Our target was a Kazal-like domain-containing protein from Drosophilinae.

Target sequence: MKAFLPLCVIFALAFSQVSANCSADCPDTEEVIWALDDSCLVFRNKCYFDKAHCYRDEPLTITTKAECQNFCRFKCQFIYDPVVGTYKGESMTFGNKCEMETYNCFTGETYV

Starting minibinder: NEIKKEIKEIIKAIIEEIKDLMEEAMFEIQELIEELEEEEDEEKEEEIEELEEIYDELRSIGYALTDIERLLN

In silico complex, binder last:
Amino acid sequence: MKAFLPLCVIFALAFSQVSANCSADCPDTEEVIWALDDSCLVFRNKCYFDKAHCYRDEPLTITTKAECQNFCRFKCQFIYDPVVGTYKGESMTFGNKCEMETYNCFTGETYV
Amino acid sequence: NEIKKEIKEIIKAIIEEIKDLMEEAMFEIQELIEELEEEEDEEKEEEIEELEEIYDELRSIGYALTDIERLLN
Repeated sequence: MKAFLPLCVIFALAFSQVSANCSADCPDTEEVIWALDDSCLVFRNKCYFDKAHCYRDEPLTITTKAECQNFCRFKCQFIYDPVVGTYKGESMTFGNKCEMETYNCFTGETYV
Repeated sequence: NEIKKEIKEIIKAIIEEIKDLMEEAMFEIQELIEELEEEEDEEKEEEIEELEEIYDELRSIGYALTDIERLLN
């Protein structure tokens, strides 16, 4: 009984404690995380997932690919601000970051 | 007053309406692509590729519209 409270606090803190992970240097390892708020986002690994929380008030909810992809609905501004993403040695140029994230959601590929 | 300024504001409003319609069309295209991908049929793959091309062309038109808006500022 007495050890259960610290465990619940640890789980809750793990979801909300992301400020130390705002570093720009994430590894290339592919341990894909599908996460959902109003829209589906896919992350190459936990490091990228944690970085996404640096600027959010609420944590993203980890879910399955199948559930998440029902919500790949990004409204992207019509602004040409190109980004080059790489994935498994392939490079693609996207019209902006939002469009890269949309492509990633629909394909399951994690260009970064 | 500034008739030229009023004309520019009318053009900007029209461009924003066009952008809104294009976003709705692009959303419908994405919904169709998702539906076709669930079938995993080789004949549907060709249809998906055509829809992706239309999506990309609408996006390019959107970029051009944004450029026009910037010229009106």

Every structure and outcome here was computed, and no affinity was measured.

## Variant 1

We begin with the binder carrying R59→I, Y63→W and R70→F, which was predicted to underperform the starting design, our current lead. Originally, R59 formed a salt bridge with target E99, Y63 hydrogen-bonded to E99 while resting against target F78, I79 and Y80, and R70 grazed I79. Losing the polar links may have hurt, but the variant could not be placed reliably on the target.

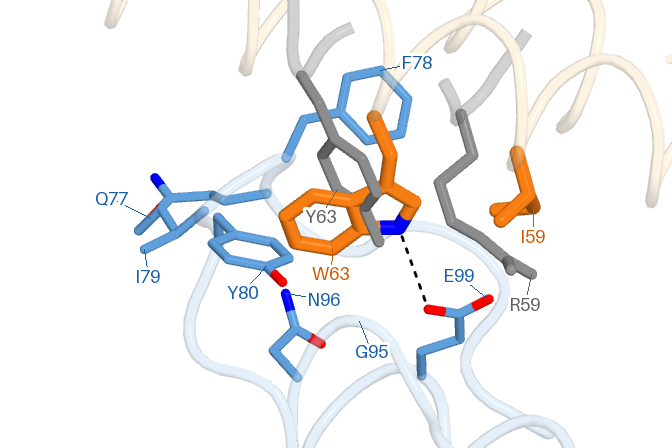
Y63→W and R59→I near target F78, I79, Y80 and E99, with old side chains gray, new ones orange and target residues blue. Each close-up shows one of several predicted models, with close polar atoms joined by dashes; the text goes by what most predictions agree on, which may be fewer bonds.

## Variant 2

The K19→E, M22→I and Y63→R variant was judged a worse binder than the current lead in the predictions. All three original side chains lay against target F78. No dependable bound arrangement emerged, so we can only infer that the replacements disturbed the surface holding that ring.

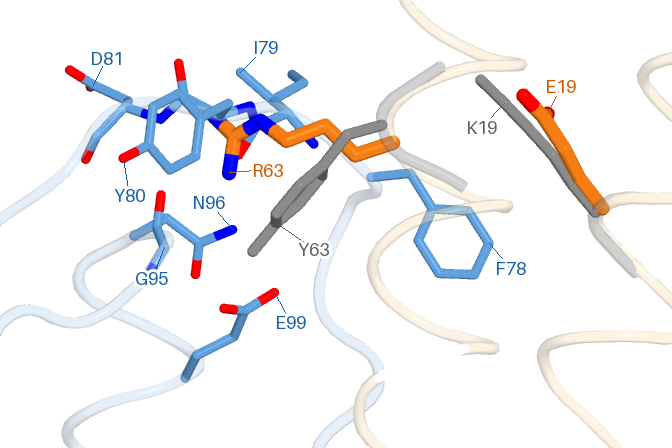
Y63→R and K19→E, overlaid on the earlier pose, near target F78, I79, Y80 and E99.

## Variant 3

For E23→I, Q30→A and Y63→L, estimated affinity was lower than the current lead's. Binder E23 had touched target F78, and Q30 target F106. The new contacts were uncertain, though alanine offers less reach than glutamine, and leucine lacks tyrosine's ring and hydroxyl.

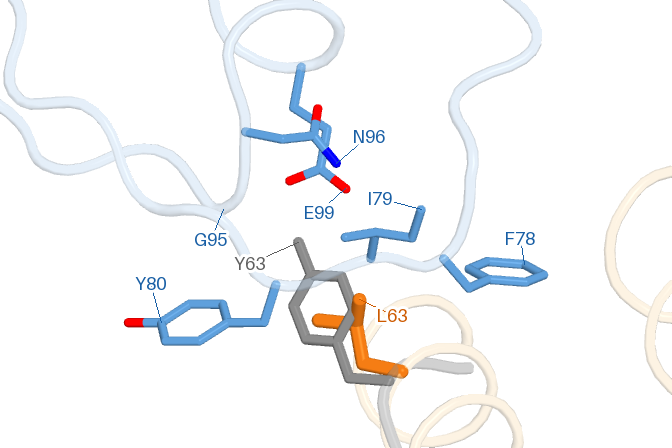
Y63→L, overlaid on the earlier pose, near target F78, I79, Y80 and E99.

## Variant 4

When M22→K, G62→V and R70→L were introduced, the modelled complex was weaker than the current lead's, with no settled geometry. Binder M22 had leaned on target F78, which G62 just brushed, while R70 skimmed target I79. Added charge or bulk beside F78 may have been unwelcome.

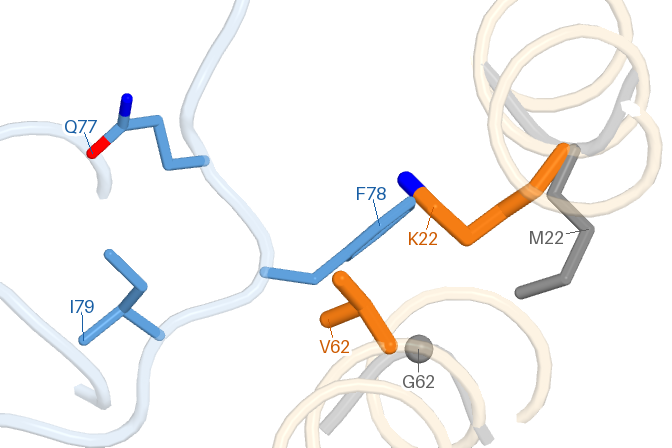
G62→V and M22→K, overlaid on the earlier pose, near target Q77, F78 and I79.

## Variant 5

Predicted affinity following K19→N, E34→T and E37→I turned out lower than the current lead's. On the binder's first helix, K19 had met target F78 and E34 target F106, while E37 had no consistent partner. Shortening the two contacting side chains may have cost packing, but the variant's placement was too uncertain to tell.

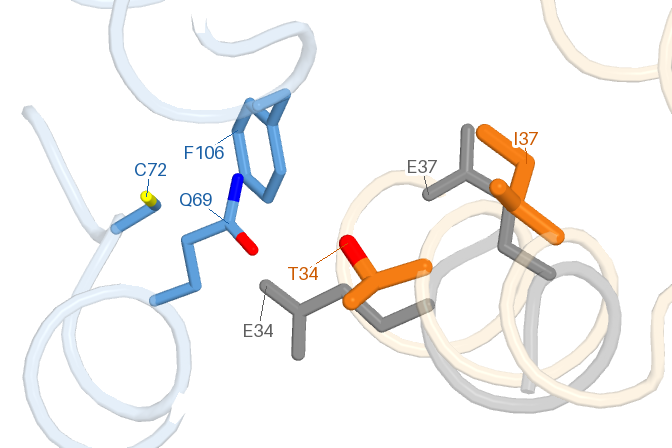
E34→T and E37→I, overlaid on the earlier pose, with target Q69, C72 and F106.

## Variant 6

With E23→I, R59→Y and R70→I in place, the binder was expected to underperform the current lead. E23 had contacted target F78, and R70 had scarcely reached target I79. The new contacts were unresolved, but tyrosine cannot reproduce R59's salt bridge to target E99, which offers one possible explanation.

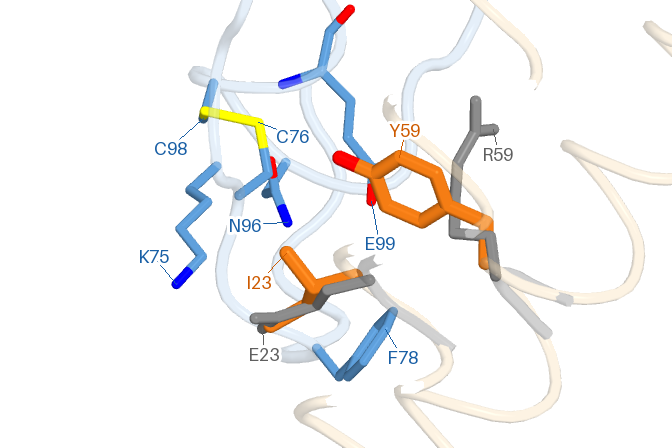
R59→Y and E23→I, overlaid on the earlier pose, near target K75, F78 and E99.

## Variant 7

Next came the binder carrying K19→L alone, predicted to bind less well than the current lead and with no trustworthy placement. You might expect leucine to suit target F78, against which the lysine had rested. The contacts did not explain why it fared worse.

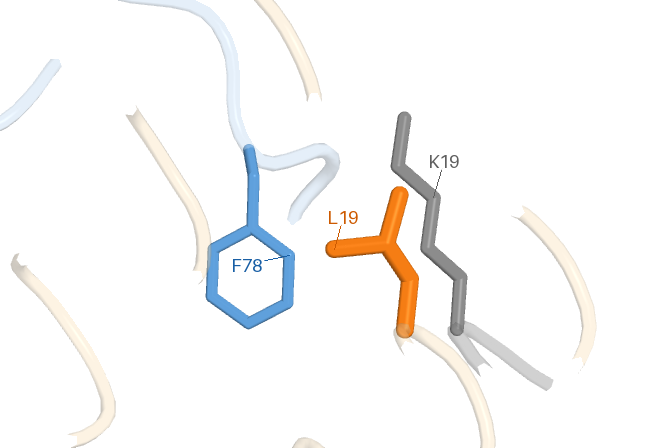
K19→L beside target F78.

## Variant 8

The T66→I variant was compared with the current lead, and its computed binding was worse. On the binder's second helix, T66 had hydrogen-bonded to the backbone of target F78. Isoleucine is similarly branched but has no hydroxyl, so losing that bond was a likely cause, although the new geometry was uncertain.

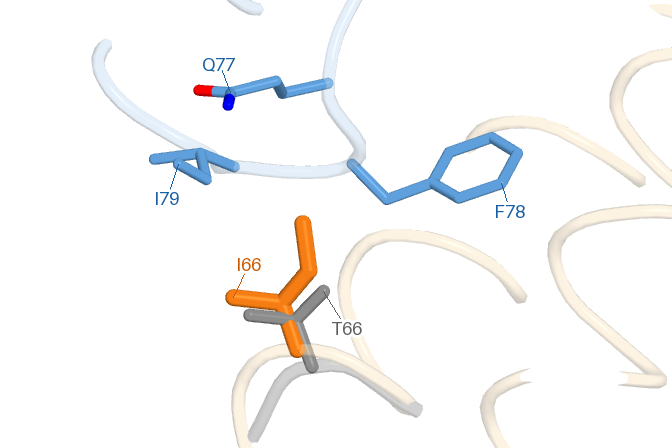
T66→I, overlaid on the earlier pose, near target Q77, F78 and I79.

## Variant 9

The K19→Q, E23→S and Q30→F variant's affinity was estimated to be higher, and it replaced the starting design as the current lead. Binder Q19 kept the contact with target F78, while position 23 switched from F78 to target K75. F30 lay against target F106, now joined by binder F27, although E34 no longer packed there and R59 lost its packing against target E99.

Gathering aromatic rings around F106 plausibly buried more nonpolar surface. Remember, though, that the three replacements arrived together, so none can take sole credit.

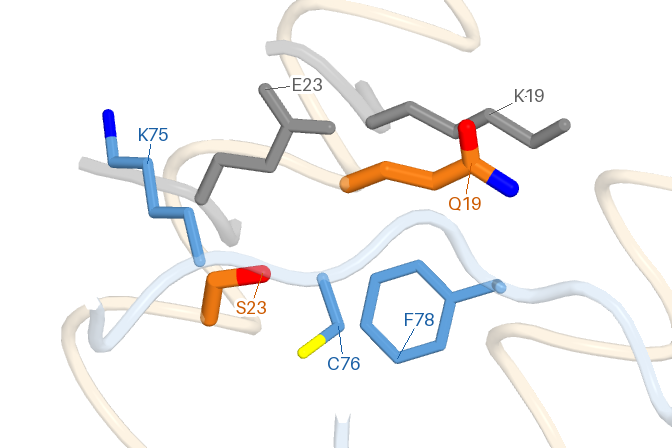
E23→S and K19→Q near target K75, C76 and F78.

## Variant 10

Introducing S23→G, E34→D and Y63→F made the predicted complex far weaker than the current lead's, and its arrangement unclear. Binder S23 had met target K75, and E34 had grazed target T107. Glycine can destabilize a helix, and phenylalanine lacks the hydroxyl that bonded to target E99. Either might have contributed.

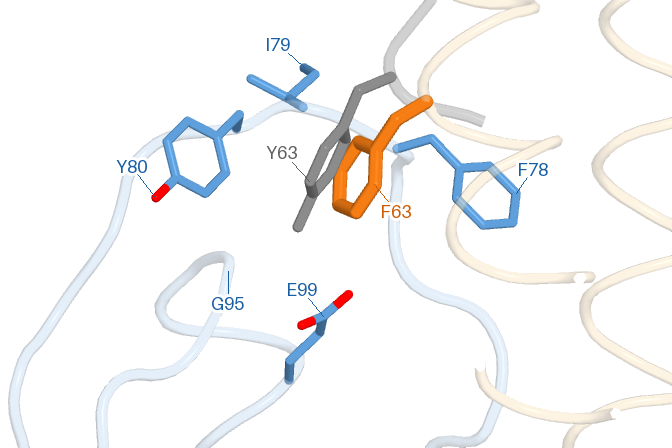
Y63→F near target F78, I79, Y80 and E99.

## Variant 11

After Q19→A, D20→E and T66→P, computed affinity fell far below the current lead's, with no reliable docking. Binder Q19 and T66 had both engaged target F78, while D20 lightly touched target K75. Proline was a natural suspect, since it disrupts helices and cannot supply threonine's hydrogen bond, but it was not tested alone.

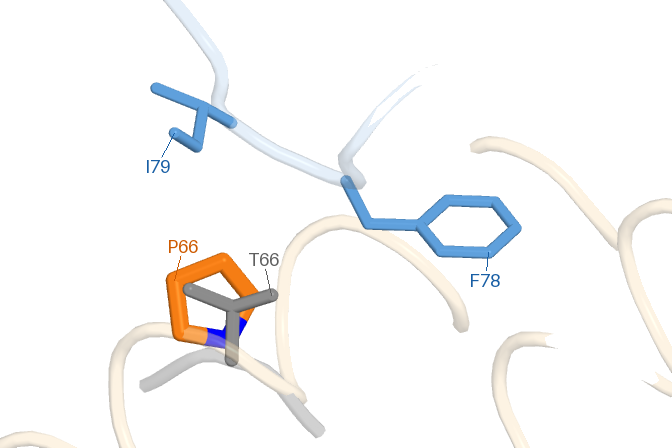
T66→P, overlaid on the earlier pose, beside target F78 and I79.

## Variant 12

With T66→D in place, the binder was predicted to underperform the current lead. Aspartate still sat against target F78, but the hydrogen bond to its backbone disappeared. Take this together with T66→I: neither a nonpolar nor an acidic side chain stood in for threonine, suggesting that its hydroxyl mattered.

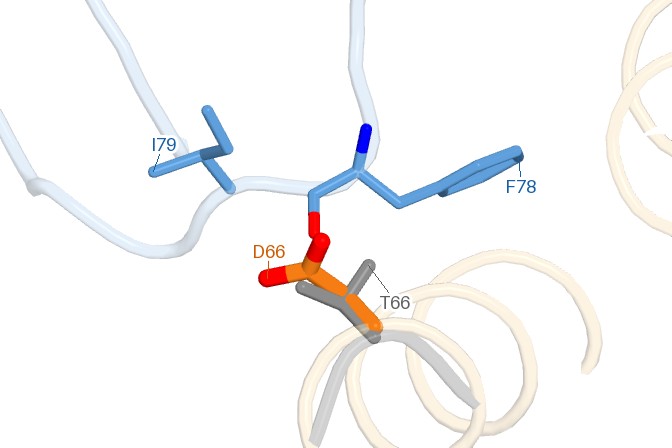
T66→D beside target F78 and I79.

## Variant 13

Now consider the binder carrying Q19→E, F30→V and Y63→H, which trailed the current lead by a wide margin in predicted binding. Its contacts could not be assigned with confidence. Smaller side chains at 30 and 63 may have covered less of target F106 and the F78 loop, while E19 put a charge where glutamine had met F78.

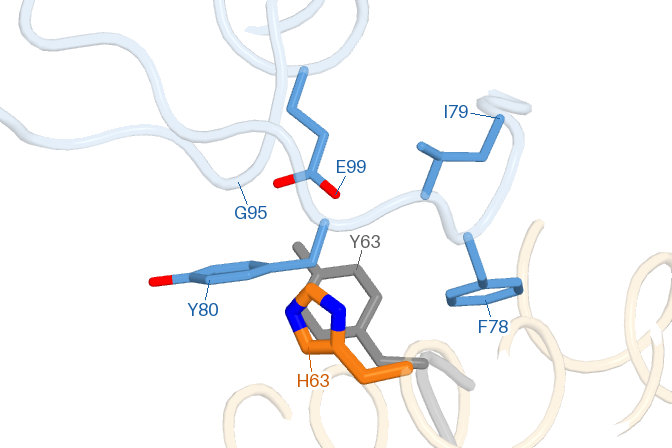
Y63→H, overlaid on the earlier pose, near target F78, I79, Y80 and E99.

## Variant 14

The E24→Y and E31→M variant's modelled binding was judged better, and both replacements joined the current lead. Binder E24 had formed a salt bridge with target K75. Tyrosine hydrogen-bonded to K75 instead and lay against both it and target F74, a good chemical match for a patch that is part aromatic and part polar. Position 31 made no lasting contact before or after, so the contacts pointed toward Y24, though no variant isolated it.

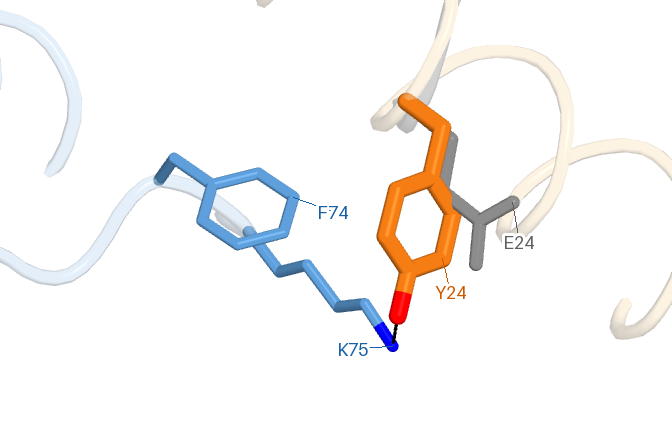
E24→Y beside target F74 and K75.

## Variant 15

For Y24→L and Y63→F, estimated affinity was far lower than the current lead's. Binder L24 still reached target F74 but lost both the packing and the hydrogen bond with K75. F63 stayed against target F78, I79 and Y80 but lost the bond to E99. Much of the nonpolar contact survived, so the missing links to K75, E99 or both probably mattered.

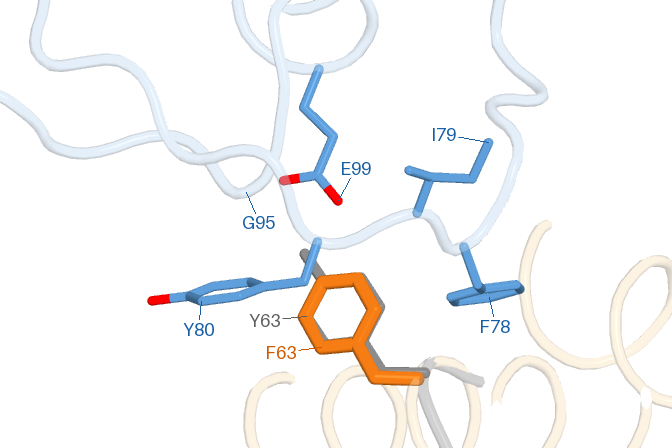
Y63→F with target F78, I79, Y80, G95 and E99.

## Variant 16

When E34→L was introduced, the predicted complex was tighter, and this variant became the current lead. Where glutamate had only skimmed target T107, leucine settled against it, and binder M31 now reached target F106. A nonpolar side chain apparently extended the hydrophobic patch along this target helix. Notice that binder Y63 lost its hydrogen bond to target E99, suggesting that this bond was dispensable here.

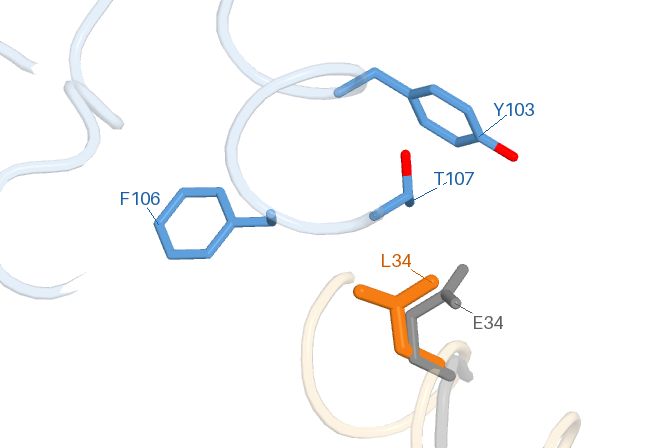
E34→L near target Y103, F106 and T107.

## Variant 17

Predicted affinity following M22→L, F27→K and Y55→R turned out higher than the current lead's, and all three were kept. Binder M22 had by now become marginal at target F78, and leucine restored close packing. K27 preserved phenylalanine's contacts with target F74 and F106, perhaps through its long hydrocarbon stem. Position 55 had no regular target partner either way. The fit at 22 was a plausible contributor, but the effects were not separated.

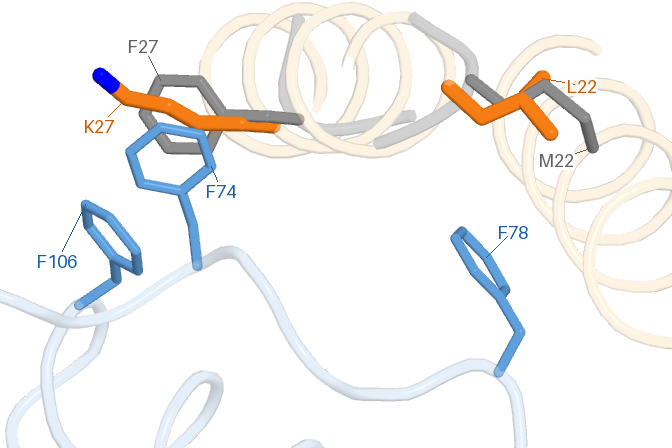
F27→K and M22→L near target F74, F78 and F106.

## What the predictions favored

That last variant was the best overall, with a confidently modelled interface and far better predicted binding than the start. It carried K19→Q, M22→L, E23→S, E24→Y, F27→K, Q30→F, E31→M, E34→L and Y55→R.

Final sequence: NEIKKEIKEIIKAIIEEIQDLLSYAMKEIFMLILELEEEEDEEKEEEIEELEEIRDELRSIGYALTDIERLLN

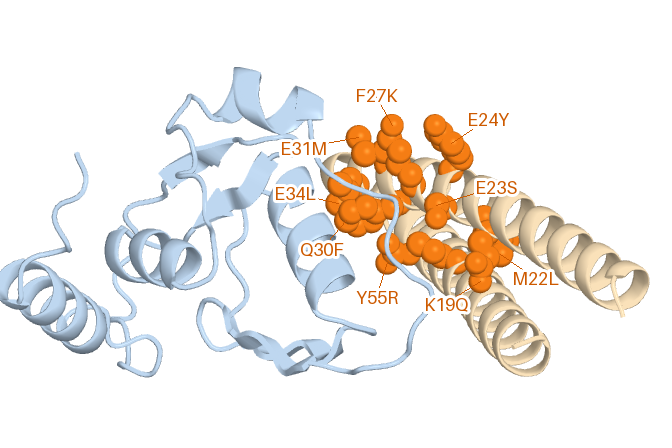
The final complex, with the target pale blue, the binder pale orange and side chains that differ from the start as orange spheres.

So what did this target want? At target F78, the predictions favored a cradle of binder Q19, nonpolar L22 and M26, and aromatic Y63, with T66's hydroxyl bonding to the target backbone. Along the target helix bearing Y103, F106 and T107, they favored hydrophobic F30, M31 and L34, with a long side chain at binder position 27 spanning target F74 and F106. Target K75 was met by binder Y24's ring and hydroxyl, small S23 and acidic D20, while target E99 paired with basic R59.

The predictions argued against replacing T66 or putting leucine at 19. They also disfavored every variant that replaced Y63, R59 or Y24, or shrank position 30, although those replacements always came with others. Overall, they favored adding packing around the target's aromatic residues while keeping polar partners for K75, E99 and the F78 backbone.